# Fitting a nanobody to the helices of FliT

A helical surface that mixes small nonpolar side chains with charged ones poses a chemical problem: a binder must cover the nonpolar patches without stripping water from charges it cannot pair. The bacterial flagellar protein FliT presents such a surface, and the binder here is a nanobody. All structures and binding effects below are computed, not measured, and may be mistaken.

Target sequence: MERERQQQQLYALVKEMNEALDRKRWRRLPGLHQQVMRVFHDYAAWETDATALREVKDTLHAAFEVLIARRTQRAEELKARMDQHQQNQEGMLAYSMVNLISEKA

Starting nanobody: QVQLVESGGGLVQPGGSLRLSCAASGFTFSKYSMNWVRQPPGKGLEWVSAIIHNGVATYYADSVEGRFTIIRDNDKKMVYLQMTSLKTEDTAVYYCARVLSTGGGNPKIEIVPEGQGTQVTVSS

Predicted structure:
Amino acid sequence: MERERQQQQLYALVKEMNEALDRKRWRRLPGLHQQVMRVFHDYAAWETDATALREVKDTLHAAFEVLIARRTQRAEELKARMDQHQQNQEGMLAYSMVNLISEKA
Amino acid sequence: QVQLVESGGGLVQPGGSLRLSCAASGFTFSKYSMNWVRQPPGKGLEWVSAIIHNGVATYYADSVEGRFTIIRDNDKKMVYLQMTSLKTEDTAVYYCARVLSTGGGNPKIEIVPEGQGTQVTVSS
């Protein structure tokens, strides 16, 4: 019943993160990431189909990898000193997701 | 061994359309998110669009949203960029590119262009 709704909510949040990056609203990224993790945690708590859960996890990880690669390229173009702590926070969160996937692979 | 071969570029007038193609080989295509990036004359690489490995989500730069569509076909190992309402500022060499993730304690996640690109020129 709620599976499709929560999955669509997750993907819409990541799309919003990508839009925030394009529109220089990068200060929104930590809050959006926190929302993604909360919705994913709630979804994972009741999802009993291991294949469905793995697919959602893989999809989210792939979406975050795109976001991270874009942010890294943009940061290199714009000078590293502009708001270093914000960029480092998003980078550390992204590295956590990459490490989680590496452990499962 | 990895090959990405872009094609479909050309000279077109403003308002015109083109469809770019990217043929992939030498890697497990369905495991990778794919991107289009472009290099305008005298400028660095600019991200254009992405599609994740299973095709569930697509993303676009604001400058192309509503005009460009990214499509993938995992069976044929192809990525496409359907471009419409082309503008002179769309003039660039277009590359398709993988997102690569390197493991270890300090992983690097990069968009990696690996082909020669295809030239798109929008001029009256």

Residues are numbered sequentially along each chain, not by an antibody scheme. Every replacement is in the binder, and each variant is made from the parent, meaning the best design so far.

## The helix face and the long loop

The first variant is Asn35→Phe/Ile52→Asp. In the parent, Asn35 only grazes FliT's Val66, while Ile52 rests on FliT's Thr59, Ala62 and Ala63. The variant is predicted to be a far worse binder than the parent and is dropped. No reliable bound structure emerges. Burying a carboxylate on a largely nonpolar patch is probably costly, but the new ring could also crowd the interface.

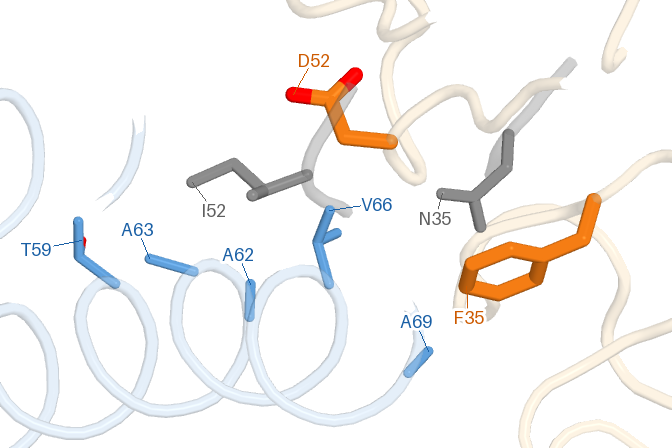
Asn35→Phe/Ile52→Asp is shown with old side chains in gray, new ones in orange, and FliT's Thr59, Ala62, Ala63 and Val66 in blue. In every panel, a dashed line is a polar contact in that particular model; the description keeps to bonds found in a majority of the models.

Pro107→Ser alters the binder's long third loop, where the proline makes a backbone hydrogen bond to FliT's Tyr95. The computed effect on binding is neutral, and the parent stays. Serine finds no lasting contact, which suggests that this bond contributes little.

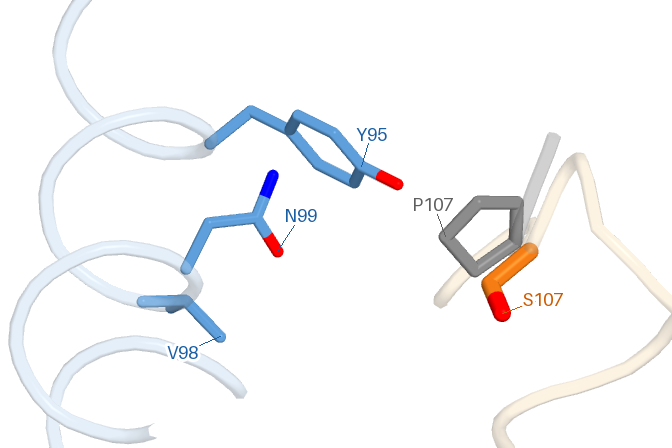
Pro107→Ser is shown near FliT's Tyr95, Val98 and Asn99.

Ala50→Phe/Pro107→Leu changes the same proline together with an alanine that lies against FliT's Val66. The pair yields a far looser binder in the prediction and is set aside. The complex cannot be modelled with confidence. Since position 107 accepts serine, suspicion falls on a ring forced into a methyl group's space at 50, although leucine is not tested alone.

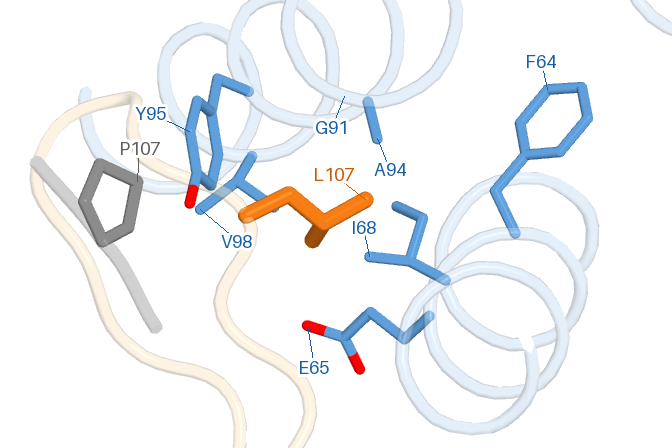
Pro107→Leu, with the variant laid onto the earlier design's pose, appears among FliT's Phe64, Glu65, Ile68 and Tyr95.

Ile52→Met returns to the residue covering FliT's Thr59, Ala62 and Ala63. Introducing it increases predicted affinity, and this variant becomes the parent. Methionine covers the same three residues. Elsewhere, binder Trp47 gains contact with target Val66, while binder Ile109 and Ile111 leave target Ala69 and Arg70, respectively. A flexible, unbranched chain may follow this shallow surface more closely than isoleucine can.

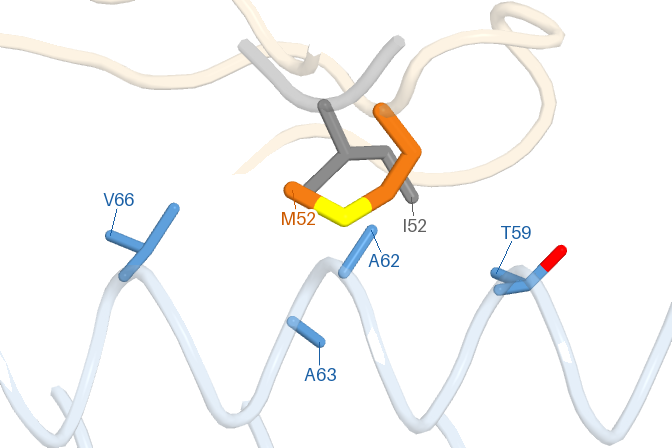
Ile52→Met is shown against FliT's Thr59, Ala62, Ala63 and Val66.

Ile111→Gln replaces a long-loop residue that sits on FliT's Ala69. The variant is modelled as a far worse binder than the parent, so isoleucine stays. There is no trustworthy pose to inspect, but an amide plausibly suffers when it gives up water for a methyl group that offers no hydrogen bond.

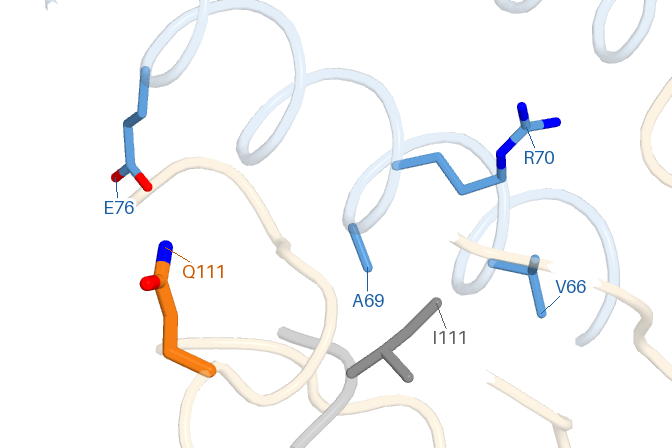
Ile111→Gln, overlaid on the earlier design's pose, is shown with FliT's Val66, Ala69, Arg70 and Glu76.

Ser33→Arg changes a residue in light contact with FliT's Ala62 and Val66. The predicted effect is a large reduction in binding, and the variant is discarded. Its placement on the target is uncertain. Arginine probably lacks room here, and neither of those nonpolar neighbours can balance its charge.

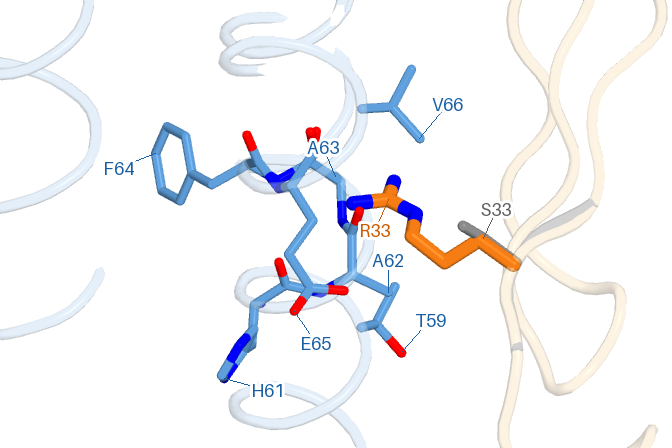
Ser33→Arg, overlaid on the earlier design's pose, is shown beside FliT's Ala62, Glu65 and Val66.

## Across to the neighbouring helix

Ala57→Phe/Tyr59→Leu involves an alanine touching FliT's Tyr11 and a tyrosine lying across FliT's Val14, Lys15, Asn18 and Ala63. Together they yield a tighter predicted binder, which becomes the parent.

The new Phe57 spans two target helices, reaching Tyr11, Val14, Lys15, Thr59 and Ala63, while Leu59 keeps target Lys15 and Asn18. Binder Trp47 also meets target Asn18, and binder Tyr60 makes a backbone hydrogen bond to it. Some contacts go, including a salt bridge from binder Glu65 to target Lys15 and a backbone hydrogen bond from binder Leu45 to target Gln73. The smaller leucine may make room for the ring at 57, but neither replacement can be credited alone.

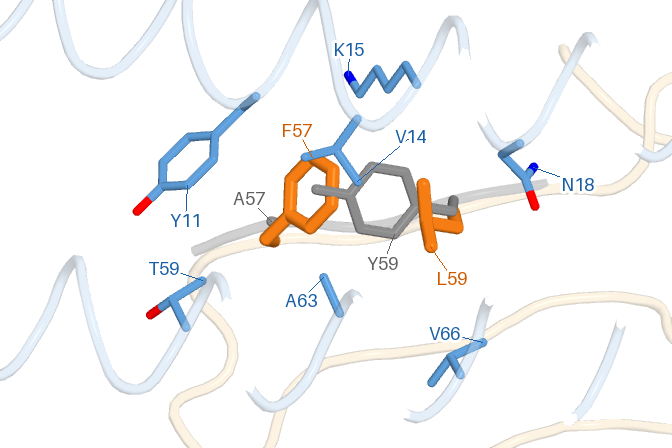
Ala57→Phe/Tyr59→Leu is shown with FliT's Tyr11, Val14, Lys15, Asn18, Thr59 and Ala63.

## The central patch and its acidic borders

Ser33→Thr adds a methyl group to the serine that brushes FliT's Ala62 and Val66. Introducing it leaves predicted affinity about the same, and serine is retained. Threonine makes equally faint contact, and binder Asn54 gains a hydrogen bond to target Glu55. The position seems to tolerate a small addition, though not arginine's length and charge.

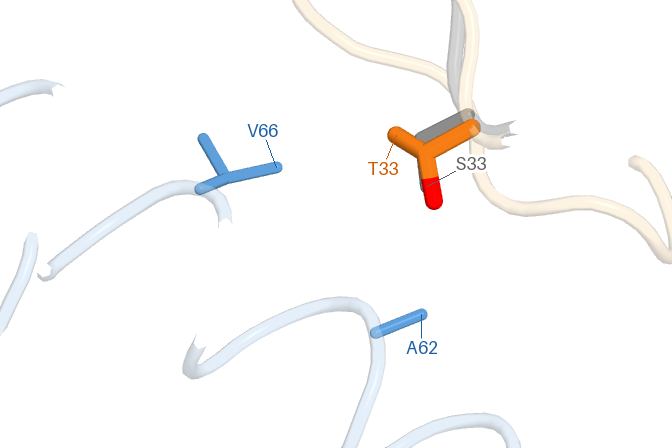
Ser33→Thr is shown beside FliT's Ala62 and Val66.

His53→Leu/Glu110→Arg replaces a histidine resting on FliT's Asp58 and a glutamate that scarcely reaches FliT's Ala69. This variant is predicted to be a better binder than the parent and takes its place. Leu53 only skims target Asp58 and Ala62, whereas Arg110 forms a salt bridge with target Glu76. Binder Leu45 regains its bond to target Gln73, and binder Asn54 shifts its hydrogen bond from target Thr59 to Glu55. Reversing a negative charge beside an acidic stretch is an appealing explanation, though the leucine may also contribute.

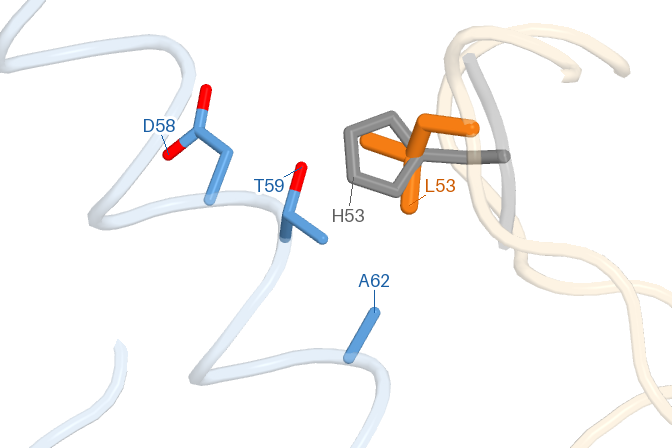
His53→Leu is shown with FliT's Asp58, Thr59 and Ala62.

Met52→Ile/Arg110→Leu changes the methionine on FliT's Thr59, Ala62 and Ala63 and the arginine paired with FliT's Glu76. The computed effect is a reduction in binding, so neither is kept. Isoleucine touches the same patch, but Leu110 merely grazes target Ala69 and Thr72, and binder Asn54 loses target Glu55. The result fits the earlier preference for methionine, and the missing salt bridge may add to the cost.

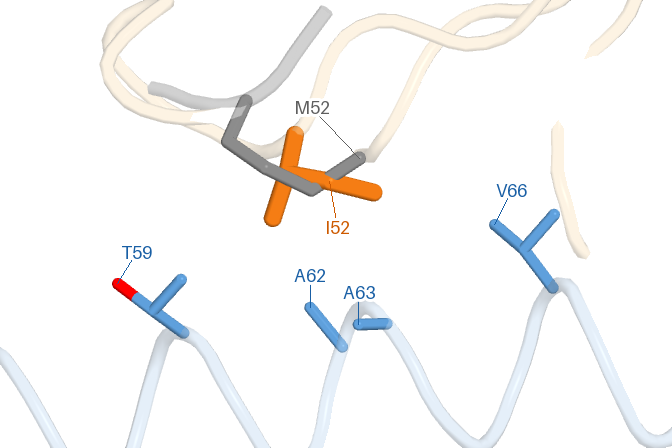
Met52→Ile is shown against FliT's Thr59, Ala62, Ala63 and Val66.

## Packing along both helices

Leu59→Tyr/Ile109→Ser alters a leucine on FliT's Lys15 and Asn18 and an isoleucine on FliT's Glu65 and Ile68. The pair yields a far looser binder in the model and is dropped. Tyr59 touches target Val14, Asn18 and Val66 and hydrogen-bonds to the backbone of target Ala63, while Ser109 touches only target Ala69. Binder Phe57 loses that Ala63, and the polar links from binder Asn54 and Arg110 disappear. Competition between the two rings and lost nonpolar packing in the loop could both be responsible.

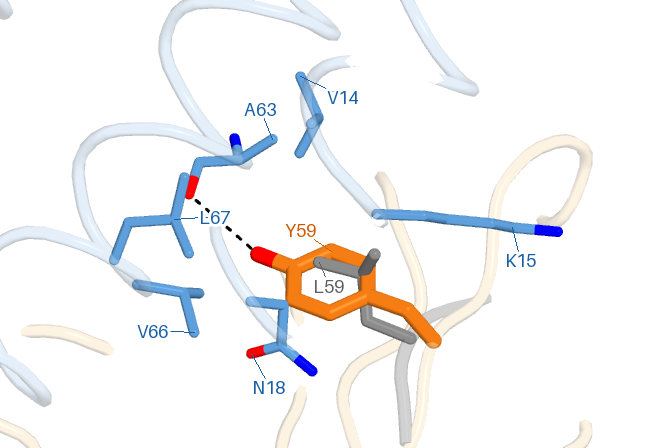
Leu59→Tyr is shown among FliT's Val14, Lys15, Asn18, Ala63 and Val66.

Met52→Leu/Leu59→Tyr again replaces the leucine on FliT's Lys15 and Asn18, now with the methionine over FliT's Thr59, Ala62 and Ala63. Introducing both sharply decreases predicted affinity, and the parent stands. Leu52 keeps only target Ala62 and Ala63, Tyr59 keeps only target Asn18, and binder Phe57 again leaves target Ala63. Tyrosine may fit poorly beside that phenylalanine, although this pair cannot apportion the loss.

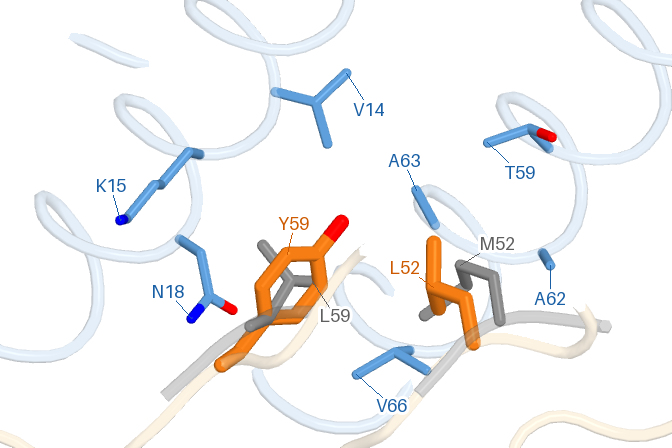
Met52→Leu/Leu59→Tyr is shown with FliT's Lys15, Asn18, Thr59, Ala62 and Ala63.

## The polar rim and the second loop

Lys108→Arg exchanges a lysine that forms a salt bridge with FliT's Glu76. The variant is expected to be about as good a binder as the parent, which is kept. Arginine holds no steady contact, so this bridge appears dispensable, perhaps because binder Arg110 already pairs with the same glutamate.

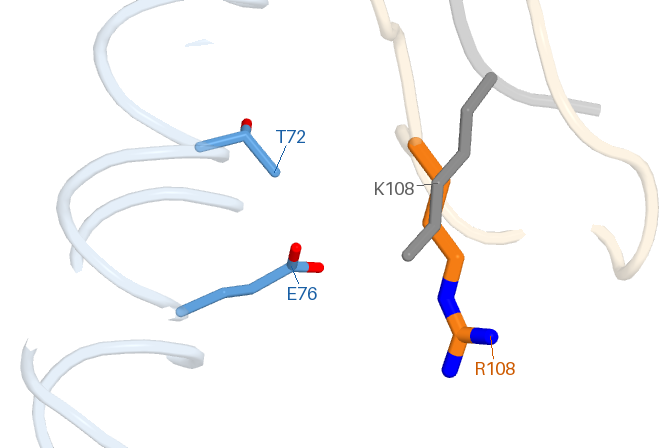
Lys108→Arg is shown near FliT's Thr72 and Glu76.

Phe57→Leu/Thr58→Trp changes the ring spanning both target helices and a threonine at the fringe of FliT's Lys15. The modelled effect on binding is neutral, and the pair is not carried forward. Leu57 keeps the ring's partners except target Ala63, Trp58 hardly engages, and binder Leu53 and Val56 gain some packing. Leucine may be large enough for position 57, unless those other changes conceal a loss.

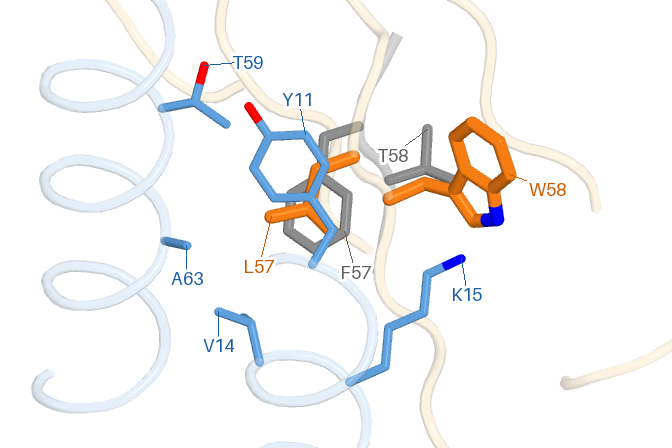
Phe57→Leu/Thr58→Trp is shown with FliT's Tyr11, Val14, Lys15, Thr59 and Ala63.

Met52→Leu now appears alone, at the residue covering FliT's Thr59, Ala62 and Ala63. It yields a looser predicted binder, so methionine stays. Leucine reaches the same residues, while binder Phe57 loses target Ala63. The previous variant gives up that contact without apparent cost, so contacts explain little, and branching at 52 may be the difficulty. The larger drop with Met52→Leu/Leu59→Tyr suggests that tyrosine adds its own penalty in that setting.

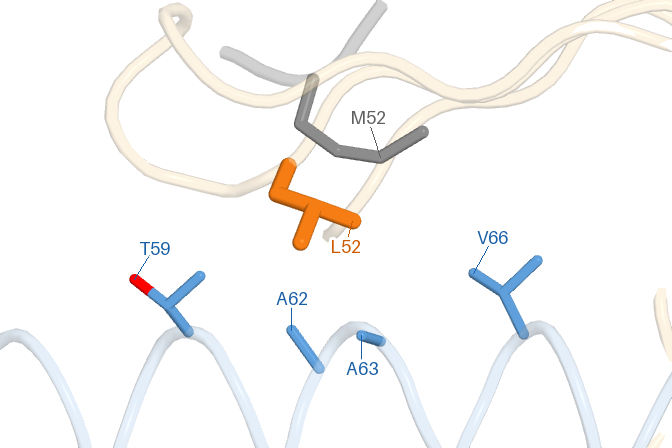
Met52→Leu is shown against FliT's Thr59, Ala62, Ala63 and Val66.

Asn54→Ser shortens a side chain that hydrogen-bonds to FliT's Glu55. Introducing it leaves computed affinity essentially unchanged, and asparagine remains. Serine bonds to the same glutamate, so either small donor seems adequate.

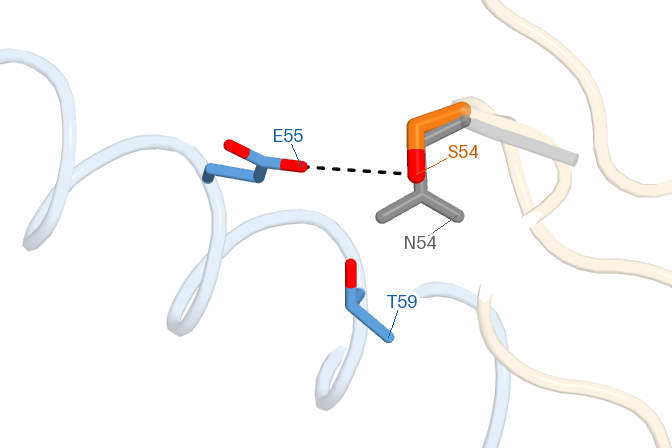
Asn54→Ser is shown with FliT's Glu55 and Thr59.

## The whole interface

The best design carries Ile52→Met/His53→Leu/Ala57→Phe/Tyr59→Leu/Glu110→Arg. It is predicted to bind far better than the starting nanobody, and its interface is modelled with confidence.

Final sequence: QVQLVESGGGLVQPGGSLRLSCAASGFTFSKYSMNWVRQPPGKGLEWVSAIMLNGVFTLYADSVEGRFTIIRDNDKKMVYLQMTSLKTEDTAVYYCARVLSTGGGNPKIRIVPEGQGTQVTVSS

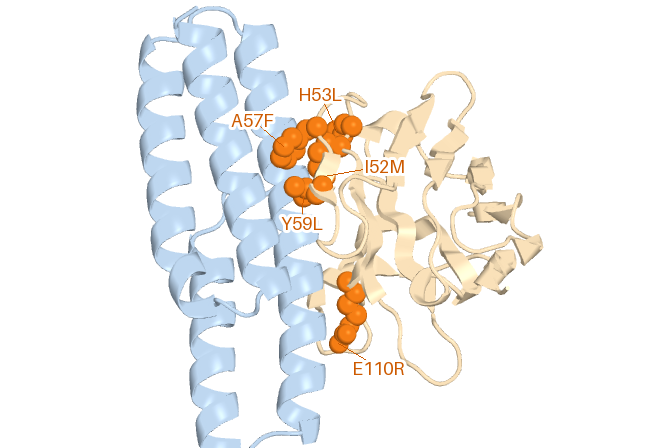
The final complex shows FliT in pale blue and the nanobody in pale orange, with side chains that differ from the start as orange spheres.

The predictions favor a nonpolar cover for FliT's helix face from Thr59 to Ala69. On the binder, that means methionine at 52 in preference to isoleucine or leucine, with isoleucine kept at 111 and probably at 109. Binder Trp47, Ala50 and Val99 complete the cover around target Val66. Toward the neighbouring helix, the favored combination is a large nonpolar residue at binder position 57 with leucine at 59.

At the edges, the modelled interface pairs binder Arg110 with target Glu76, although its benefit is seen only alongside Leu53. Binder position 54 accepts either asparagine or serine opposite target Glu55, and positions 107 and 108 allow some freedom.

The predictions argue against arginine at binder position 33, glutamine at 111, and tyrosine at 59 once phenylalanine occupies 57. Less certainly, because they appear only in pairs, aromatic rings at 35 or 50, aspartate at 52 and serine at 109 are also best avoided.